Target, an actinomycete PqqD family chaperone of lasso peptide biosynthesis: MMLALPREVVLTETESGAVLLNERDGRFWRLNGSGTVALRLLLEGRTPQEAAERLSGGERFRERALADVRGLVDALRAAGLVVVR

Starting nanobody, numbered sequentially along the chain: QWQLVESGGGLVQAGGSLRLSCTASGRTVSSLNVGWYRQTAGNEREWVAYIDRDGYTIYADSVKGRFTISRDNAKNTVYLQMNSLKPEDTAVYYCAANDRPLYLPINPGEWDSWGQGTPVTVSS

Backbone model:
């Protein structure tokens, strides 16, 4: 699975995270620091598993981190803020 | 299971100020993303402001510079300080919360809990 931003969606990174803005309708979502790292890795072509490993820092929390990453992807796709290429 | 209770709504003259409170129970407010929405009759709920779990605040353009969202962990409460009120700020104000770990959604359907609403009327 390879994720991309639609043309109308802009990702702006901040010191504490990022904002995804749909320039067509003005709606936006905020990502926190961990969410920004996860989305960046996914947009670079890494797997949800790889993103979860970066977020968890170890095996103990990897399943929770993977569920969180998958939930983020599902939510962003449902909102039209990312697409699968 | 956690719950939210709003308070502080009322009648105020244009140019005045009002502070709304959203008190959480069953969960610490510092573990939640909390937002304020408002709704007028016949319209969808409109986003006003958010404070995320990390304390980062975001405001709708229509309220920037006039409204301030803050959190008091000791009282388990999120406040919306509303200054320089205008008649178009008249609405029922709702607080909402979720515990999403990576993002703060805009869509009202993504919020797990809502308060009952507190009416605010700004007279001219």
């Amino acid at each position: 699975m390879m994720l991309a931003l639609p043309r109308e969606v802009v990702l702006t990174e901040t010191e504490s995270g990022a904002v995804l803005l749909n320039e067509r309708d003005g709606r936006f979502w905020r990502l926190n620091g961990s969410g920004t790292v996860a989305l960046r890795l996914l947009l670079e072509g890494r797997t949800p598993q790889e993103a979860a490993e970066r977020l968890s820092g170890g095996e103990r929390f990897r399943e929770r981190a993977l569920a969180d990453v998958r939930g983020l992807v599902d939510a962003l796709r449902a909102a039209g803020l990312v697409v699968v290429r | 299971q956690w719950q939210l209770v709003e308070s502080g709504g009322g009648l105020v003259q244009a140019g005045g100020s009002l502070r709304l409170s959203c008190t959480a129970s069953g969960r610490t407010v510092s573990s939640l993303n909390v937002g304020w929405y408002r709704q007028t009759a016949g319209n969808e709920r409109e986003w006003v402001a958010y404070i995320d779990r990390d304390g980062y605040t975001i405001y709708a353009d229509s309220v920037k510079g006039r409204f301030t969202i803050s959190r008091d962990n000791a009282k388990n409460t999120v406040y919306l300080q509303m200054n320089s009120l205008k008649p178009e700020d008249t609405a029922v104000y709702y607080c909402a919360a979720n515990d999403r770990p990576l993002y703060l959604p805009i869509n009202p359907g993504e919020w797990d809990s809502w308060g009952q609403g507190t009416p605010v009327t700004v007279s001219s």

All structures and outcomes here are computed predictions, untested by experiment.

## Variant 1

In the binder's CDR3, Y103 rests against target W29, L72 and A75, while N107 makes no stable contact. Is Y103F/N107Y likely to strengthen binding?

Prediction: No, it probably weakens it greatly, so the starting nanobody remains the working design. No reliable binding pose emerges to show whether the lost hydroxyl or the added ring is responsible.

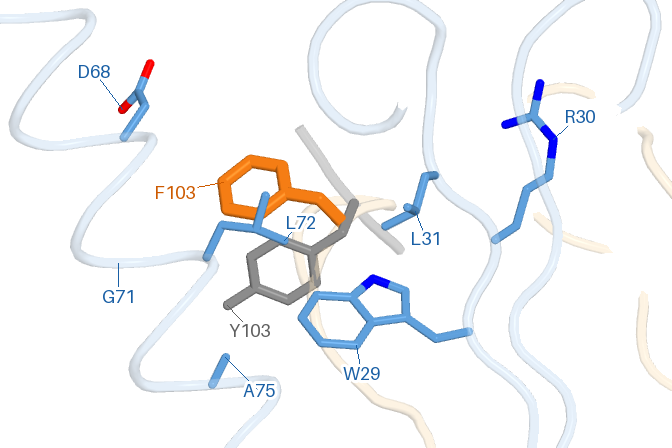
Y103F near target W29, L72 and A75, with the old side chain gray, the new one orange and target residues blue. The close-ups each come from a single predicted structure, whose polar contacts are dashed; the text follows the consensus of the predictions, so the two can differ.

## Variant 2

Binder P101 touches target D68 and hydrogen-bonds through its backbone to N32; binder I106 lies against target F28. What does P101L/I106L do to the strength of the complex?

Prediction: It is expected to weaken it sharply, and the binder cannot be placed reliably. Proline's rigidity or isoleucine's branching may help shape CDR3.

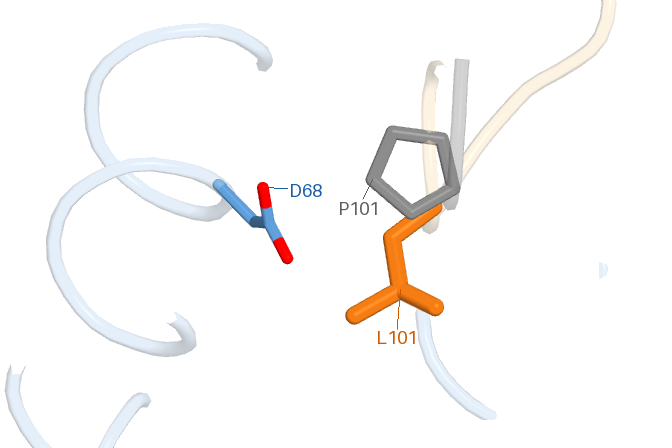
P101L beside target D68.

## Variant 3

Y50, in the binder's CDR2, has no lasting target contact. Does the Y50F variant bind more tightly than the working design?

Prediction: Yes, modelled binding is tighter, and Y50F is kept. F50 makes no stable contact either, but binder L104 now packs against target R30, so removing the hydroxyl may help indirectly.

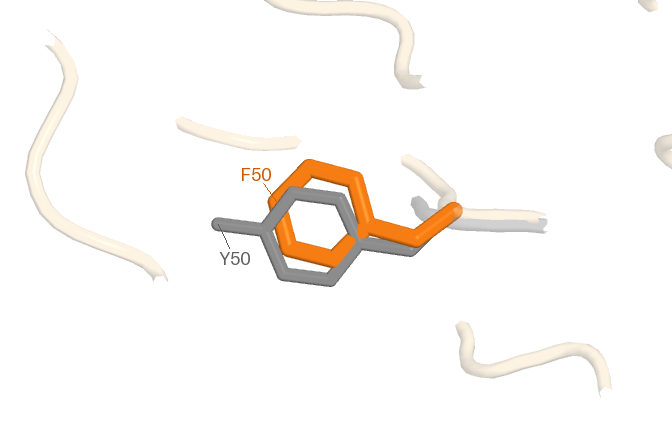
Y50F, with no target residue close enough to draw.

## Variant 4

Binder Y56 leans on target R30, and binder Y103 on target W29, L72 and A75. Should Y56F/Y103D go into the affinity-maturation round?

Prediction: No; it seems to undermine binding severely, leaving no trustworthy pose. A charged aspartate probably suits that hydrophobic patch poorly, though Y56F may contribute.

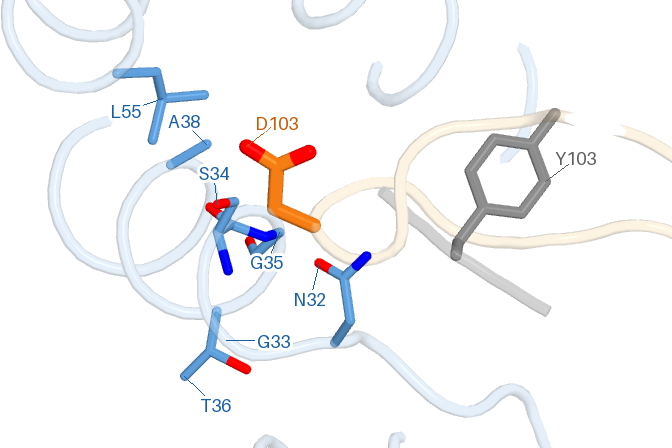
Y103D overlaid on the earlier design's pose, near target N32, S34 and G35.

## Variant 5

Binder L102 nestles among target S34, G35, L55, D68, V69 and L72, pairing backbones with N32. Binder P105 meets target W29. Is L102Q/P105Y likely to strengthen binding?

Prediction: No, it probably weakens it greatly, and the pose becomes uncertain. Polar glutamine may fit the largely nonpolar pocket badly, and replacing proline may loosen the loop.

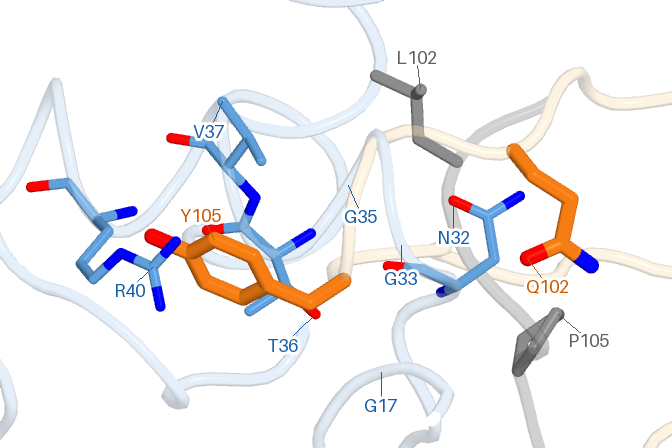
L102Q/P105Y overlaid on the earlier design's pose, near target N32, G35 and V37.

## Variant 6

Binder Y103 covers target W29, L72 and A75, and binder I106 contacts target F28. What does Y103F/I106R do to the strength of the complex?

Prediction: The computed complex is far weaker, with no dependable pose. Arginine may be a poor substitute in a hydrophobic contact, but its effect cannot be separated from that of Y103F.

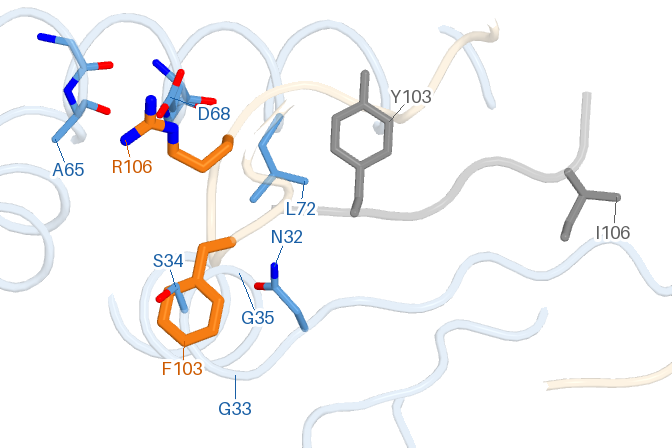
Y103F/I106R overlaid on the earlier design's pose, near target N32, D68 and L72.

## Variant 7

Binder Y103 and I106 sit against the target's aromatic neighbours W29 and F28, respectively. Does the Y103V/I106W variant bind more tightly than the working design?

Prediction: No; predicted binding is much weaker, with no convincing pose. Valine may be too short to replace the ring, or tryptophan too bulky at 106.

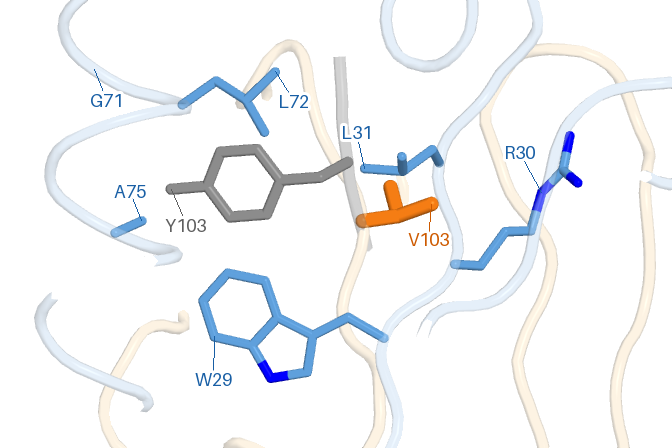
Y103V overlaid on the earlier design's pose, near target W29, L72 and A75.

## Variant 8

In CDR3, R100 has no stable target contact, while L104 packs against target R30 and pairs with its backbone. Should R100F/L104V go into the affinity-maturation round?

Prediction: Yes; it seems to boost binding, and both mutations are kept. V104 retains the backbone bond but loses the packing, and F100 finds no steady partner. Binder F50 now touches target R30, binder Y56 reaches target T14, and binder N107 hydrogen-bonds to the backbone of target G26. The loops may settle better, though neither mutation can be credited alone.

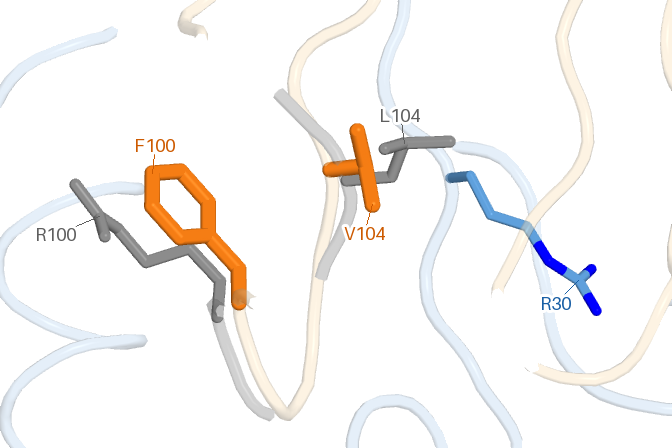
R100F/L104V with target R30.

## Variant 9

In CDR2, I58 contacts target F28 and R30. Binder N107 hydrogen-bonds to the target backbone at G26 and F28. Is I58M/N107H likely to strengthen binding?

Prediction: Yes, likely, and both join the working design. M58 keeps the same partners, while H107 trades those bonds for packing against target R27. Binder Y56 shifts from target T14 to S16, and binder Y103 gains target L31. Flexible methionine or the histidine ring may fit this target strand better.

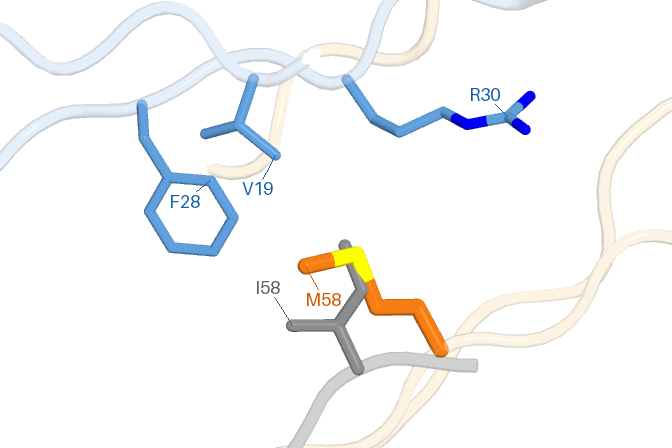
I58M among target V19, F28 and R30.

## Variant 10

Binder P101 contacts target N32 and D68, while binder E110 packs against and hydrogen-bonds to target W29. What does P101D/E110P do to the strength of the complex?

Prediction: It is expected to weaken it greatly. D101 adds a hydrogen bond to target N32 but leaves D68, P110 loses target W29, and binder L102 loses target L55. Repulsion between the aspartates or a proline-distorted loop may outweigh new contacts with target V19 and F28.

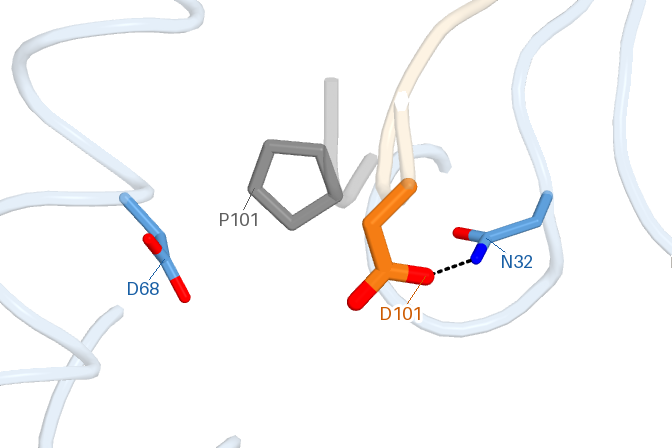
P101D with target N32 and D68.

## Variant 11

Binder Y56 touches target S16 and R30; binder M58 spans target F28 and R30. Does the Y56W/M58L variant bind more tightly than the working design?

Prediction: No; modelled binding is far weaker. W56 keeps target R30 and hydrogen-bonds to S16, and binder E110 gains a salt bridge to target R27. However, L58 loses target R30 and binder Y103 loses target L31. Poorer packing may matter, but the contacts hardly explain so large a drop.

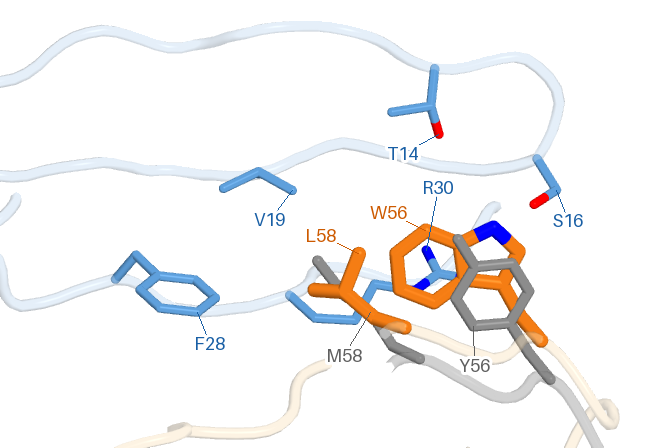
Y56W/M58L near target S16, F28 and R30.

## Variant 12

Binder P101 and L102 both make backbone hydrogen bonds to target N32, and the leucine fills the pocket lined by target L55, V69 and L72. Should P101N/L102T go into the affinity-maturation round?

Prediction: No; it seems to undermine binding badly. Both bonds survive and N101 adds one to target D68, but T102 packs only against target G35. The underfilled pocket is the likeliest cause, although L102T is not tried alone.

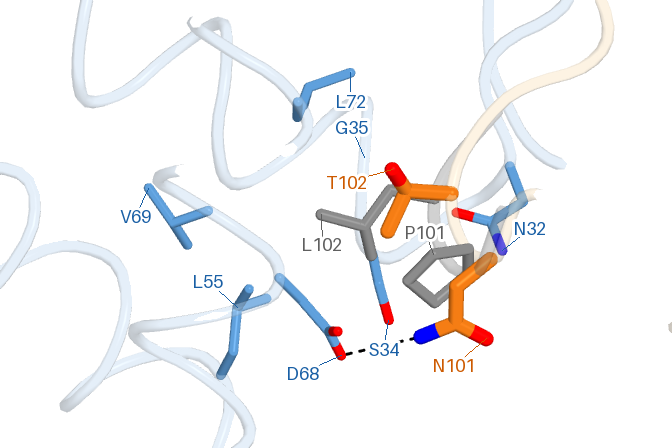
P101N/L102T among target N32, G35, L55, D68 and L72.

## Variant 13

Binder F50 rests on target R30, while G109 in CDR3 has no lasting contact. Is F50M/G109S likely to strengthen binding?

Prediction: Yes, likely, and both are carried forward. M50 only grazes target R30, and S109 just brushes target R27. Binder V104 gains packing against R30, while contacts with target S16 and L31 disappear. These shifts do not clearly explain the gain.

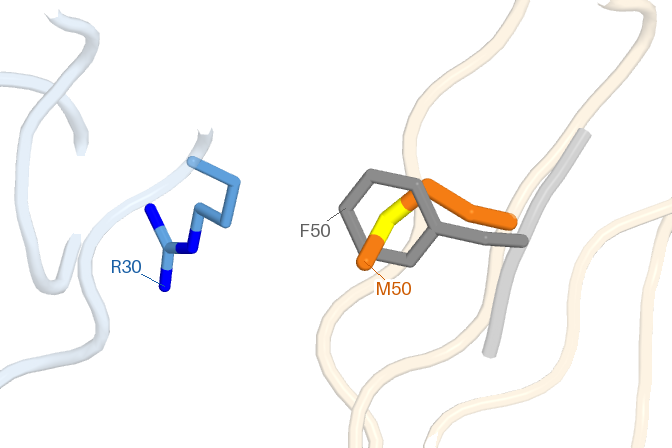
F50M beside target R30.

## Variant 14

Binder I106 packs against target F28 and pairs with its backbone. Binder H107 lies against and hydrogen-bonds to target R27. What does I106A/H107N do to the strength of the complex?

Prediction: The computed complex is much weaker. A106 preserves both interactions with target F28, but N107 scarcely reaches target R27. Alanine probably buries less surface, compounding the loss of the histidine's contacts.

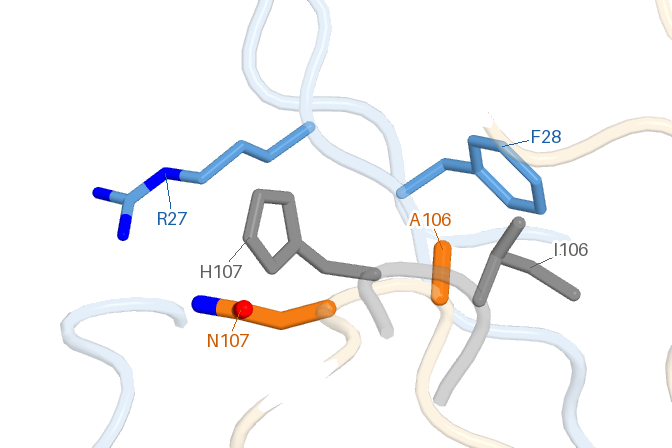
I106A/H107N with target R27 and F28.

## Variant 15

Binder I106 and H107 still hold target F28 and R27. Does the I106F/H107N variant bind more tightly than the working design?

Prediction: No; predicted binding is weaker. F106 spreads across target F28, W29 and R30 but loses the backbone bond, and N107 again only skims target R27. With H107N common to both variants, phenylalanine fares better than alanine at 106, perhaps by burying more surface.

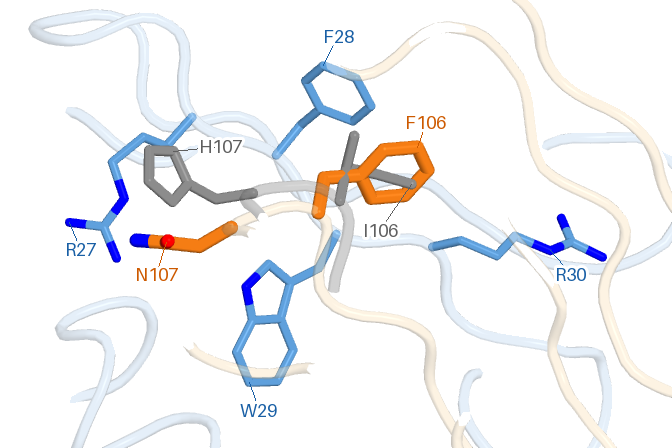
I106F/H107N along target R27, F28, W29 and R30.

## Variant 16

Binder P105 sits against target W29, which binder E110 now touches only lightly. Should P105M/E110V go into the affinity-maturation round?

Prediction: No; it seems to undermine binding severely. M105 still meets target W29, but V110 has no stable contact and binder I106 loses its backbone bond to target F28. Proline may hold the loop in position for that pairing, though E110V could also contribute.

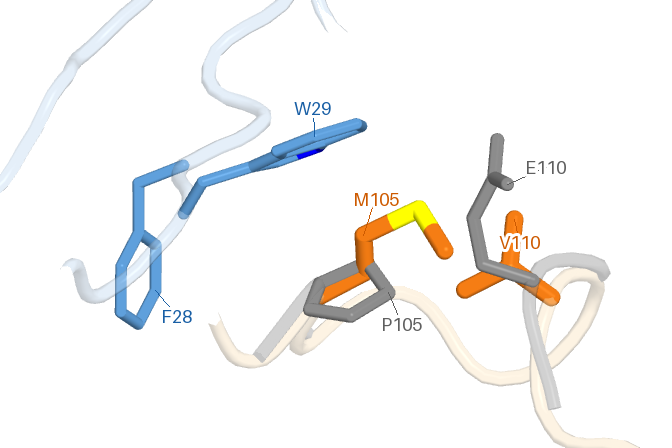
P105M/E110V near target F28 and W29.

## What the predictions favor

The best design carries Y50M/I58M/R100F/L104V/N107H/G109S. Its interface is modelled with confidence, and it is predicted to bind far better than the starting nanobody.

Final sequence: QWQLVESGGGLVQAGGSLRLSCTASGRTVSSLNVGWYRQTAGNEREWVAMIDRDGYTMYADSVKGRFTISRDNAKNTVYLQMNSLKPEDTAVYYCAANDFPLYVPIHPSEWDSWGQGTPVTVSS

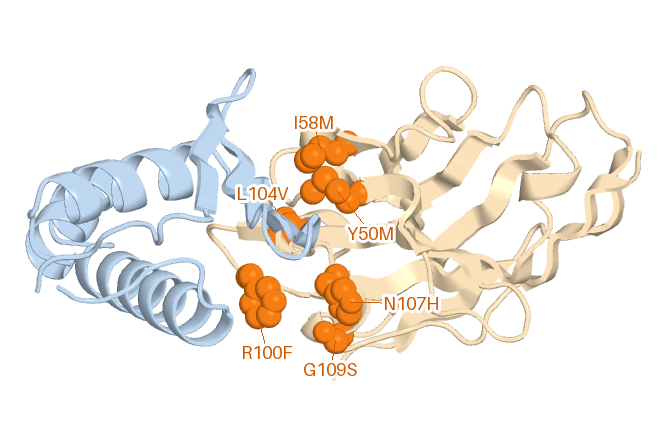
The final complex, with the target pale blue, the binder pale orange and side chains that differ from the start as orange spheres.

The predictions favor a CDR3 whose backbone at 102, 104 and 106 pairs with target N32, R30 and F28. Along it, they favor leucine at 102 to fill the pocket among the target's helices, tyrosine at 103 over target W29 and L72, hydrophobic isoleucine at 106, histidine at 107 against target R27, and prolines at 101 and 105.

Outside CDR3, binder D52 forms a salt bridge with target R30 and binder D54 hydrogen-bonds to target N32. The binder's aromatic W47 and Y56 and flexible M58 together cover target F28 and R30.

Predicted gains come from mutations around this core, or conservative ones within it. Because most mutations come in pairs, the cautions are tentative: avoid polar residues at 102, small or charged ones at 103 and 106, replacing either proline or E110, and trading close packing for extra hydrogen bonds.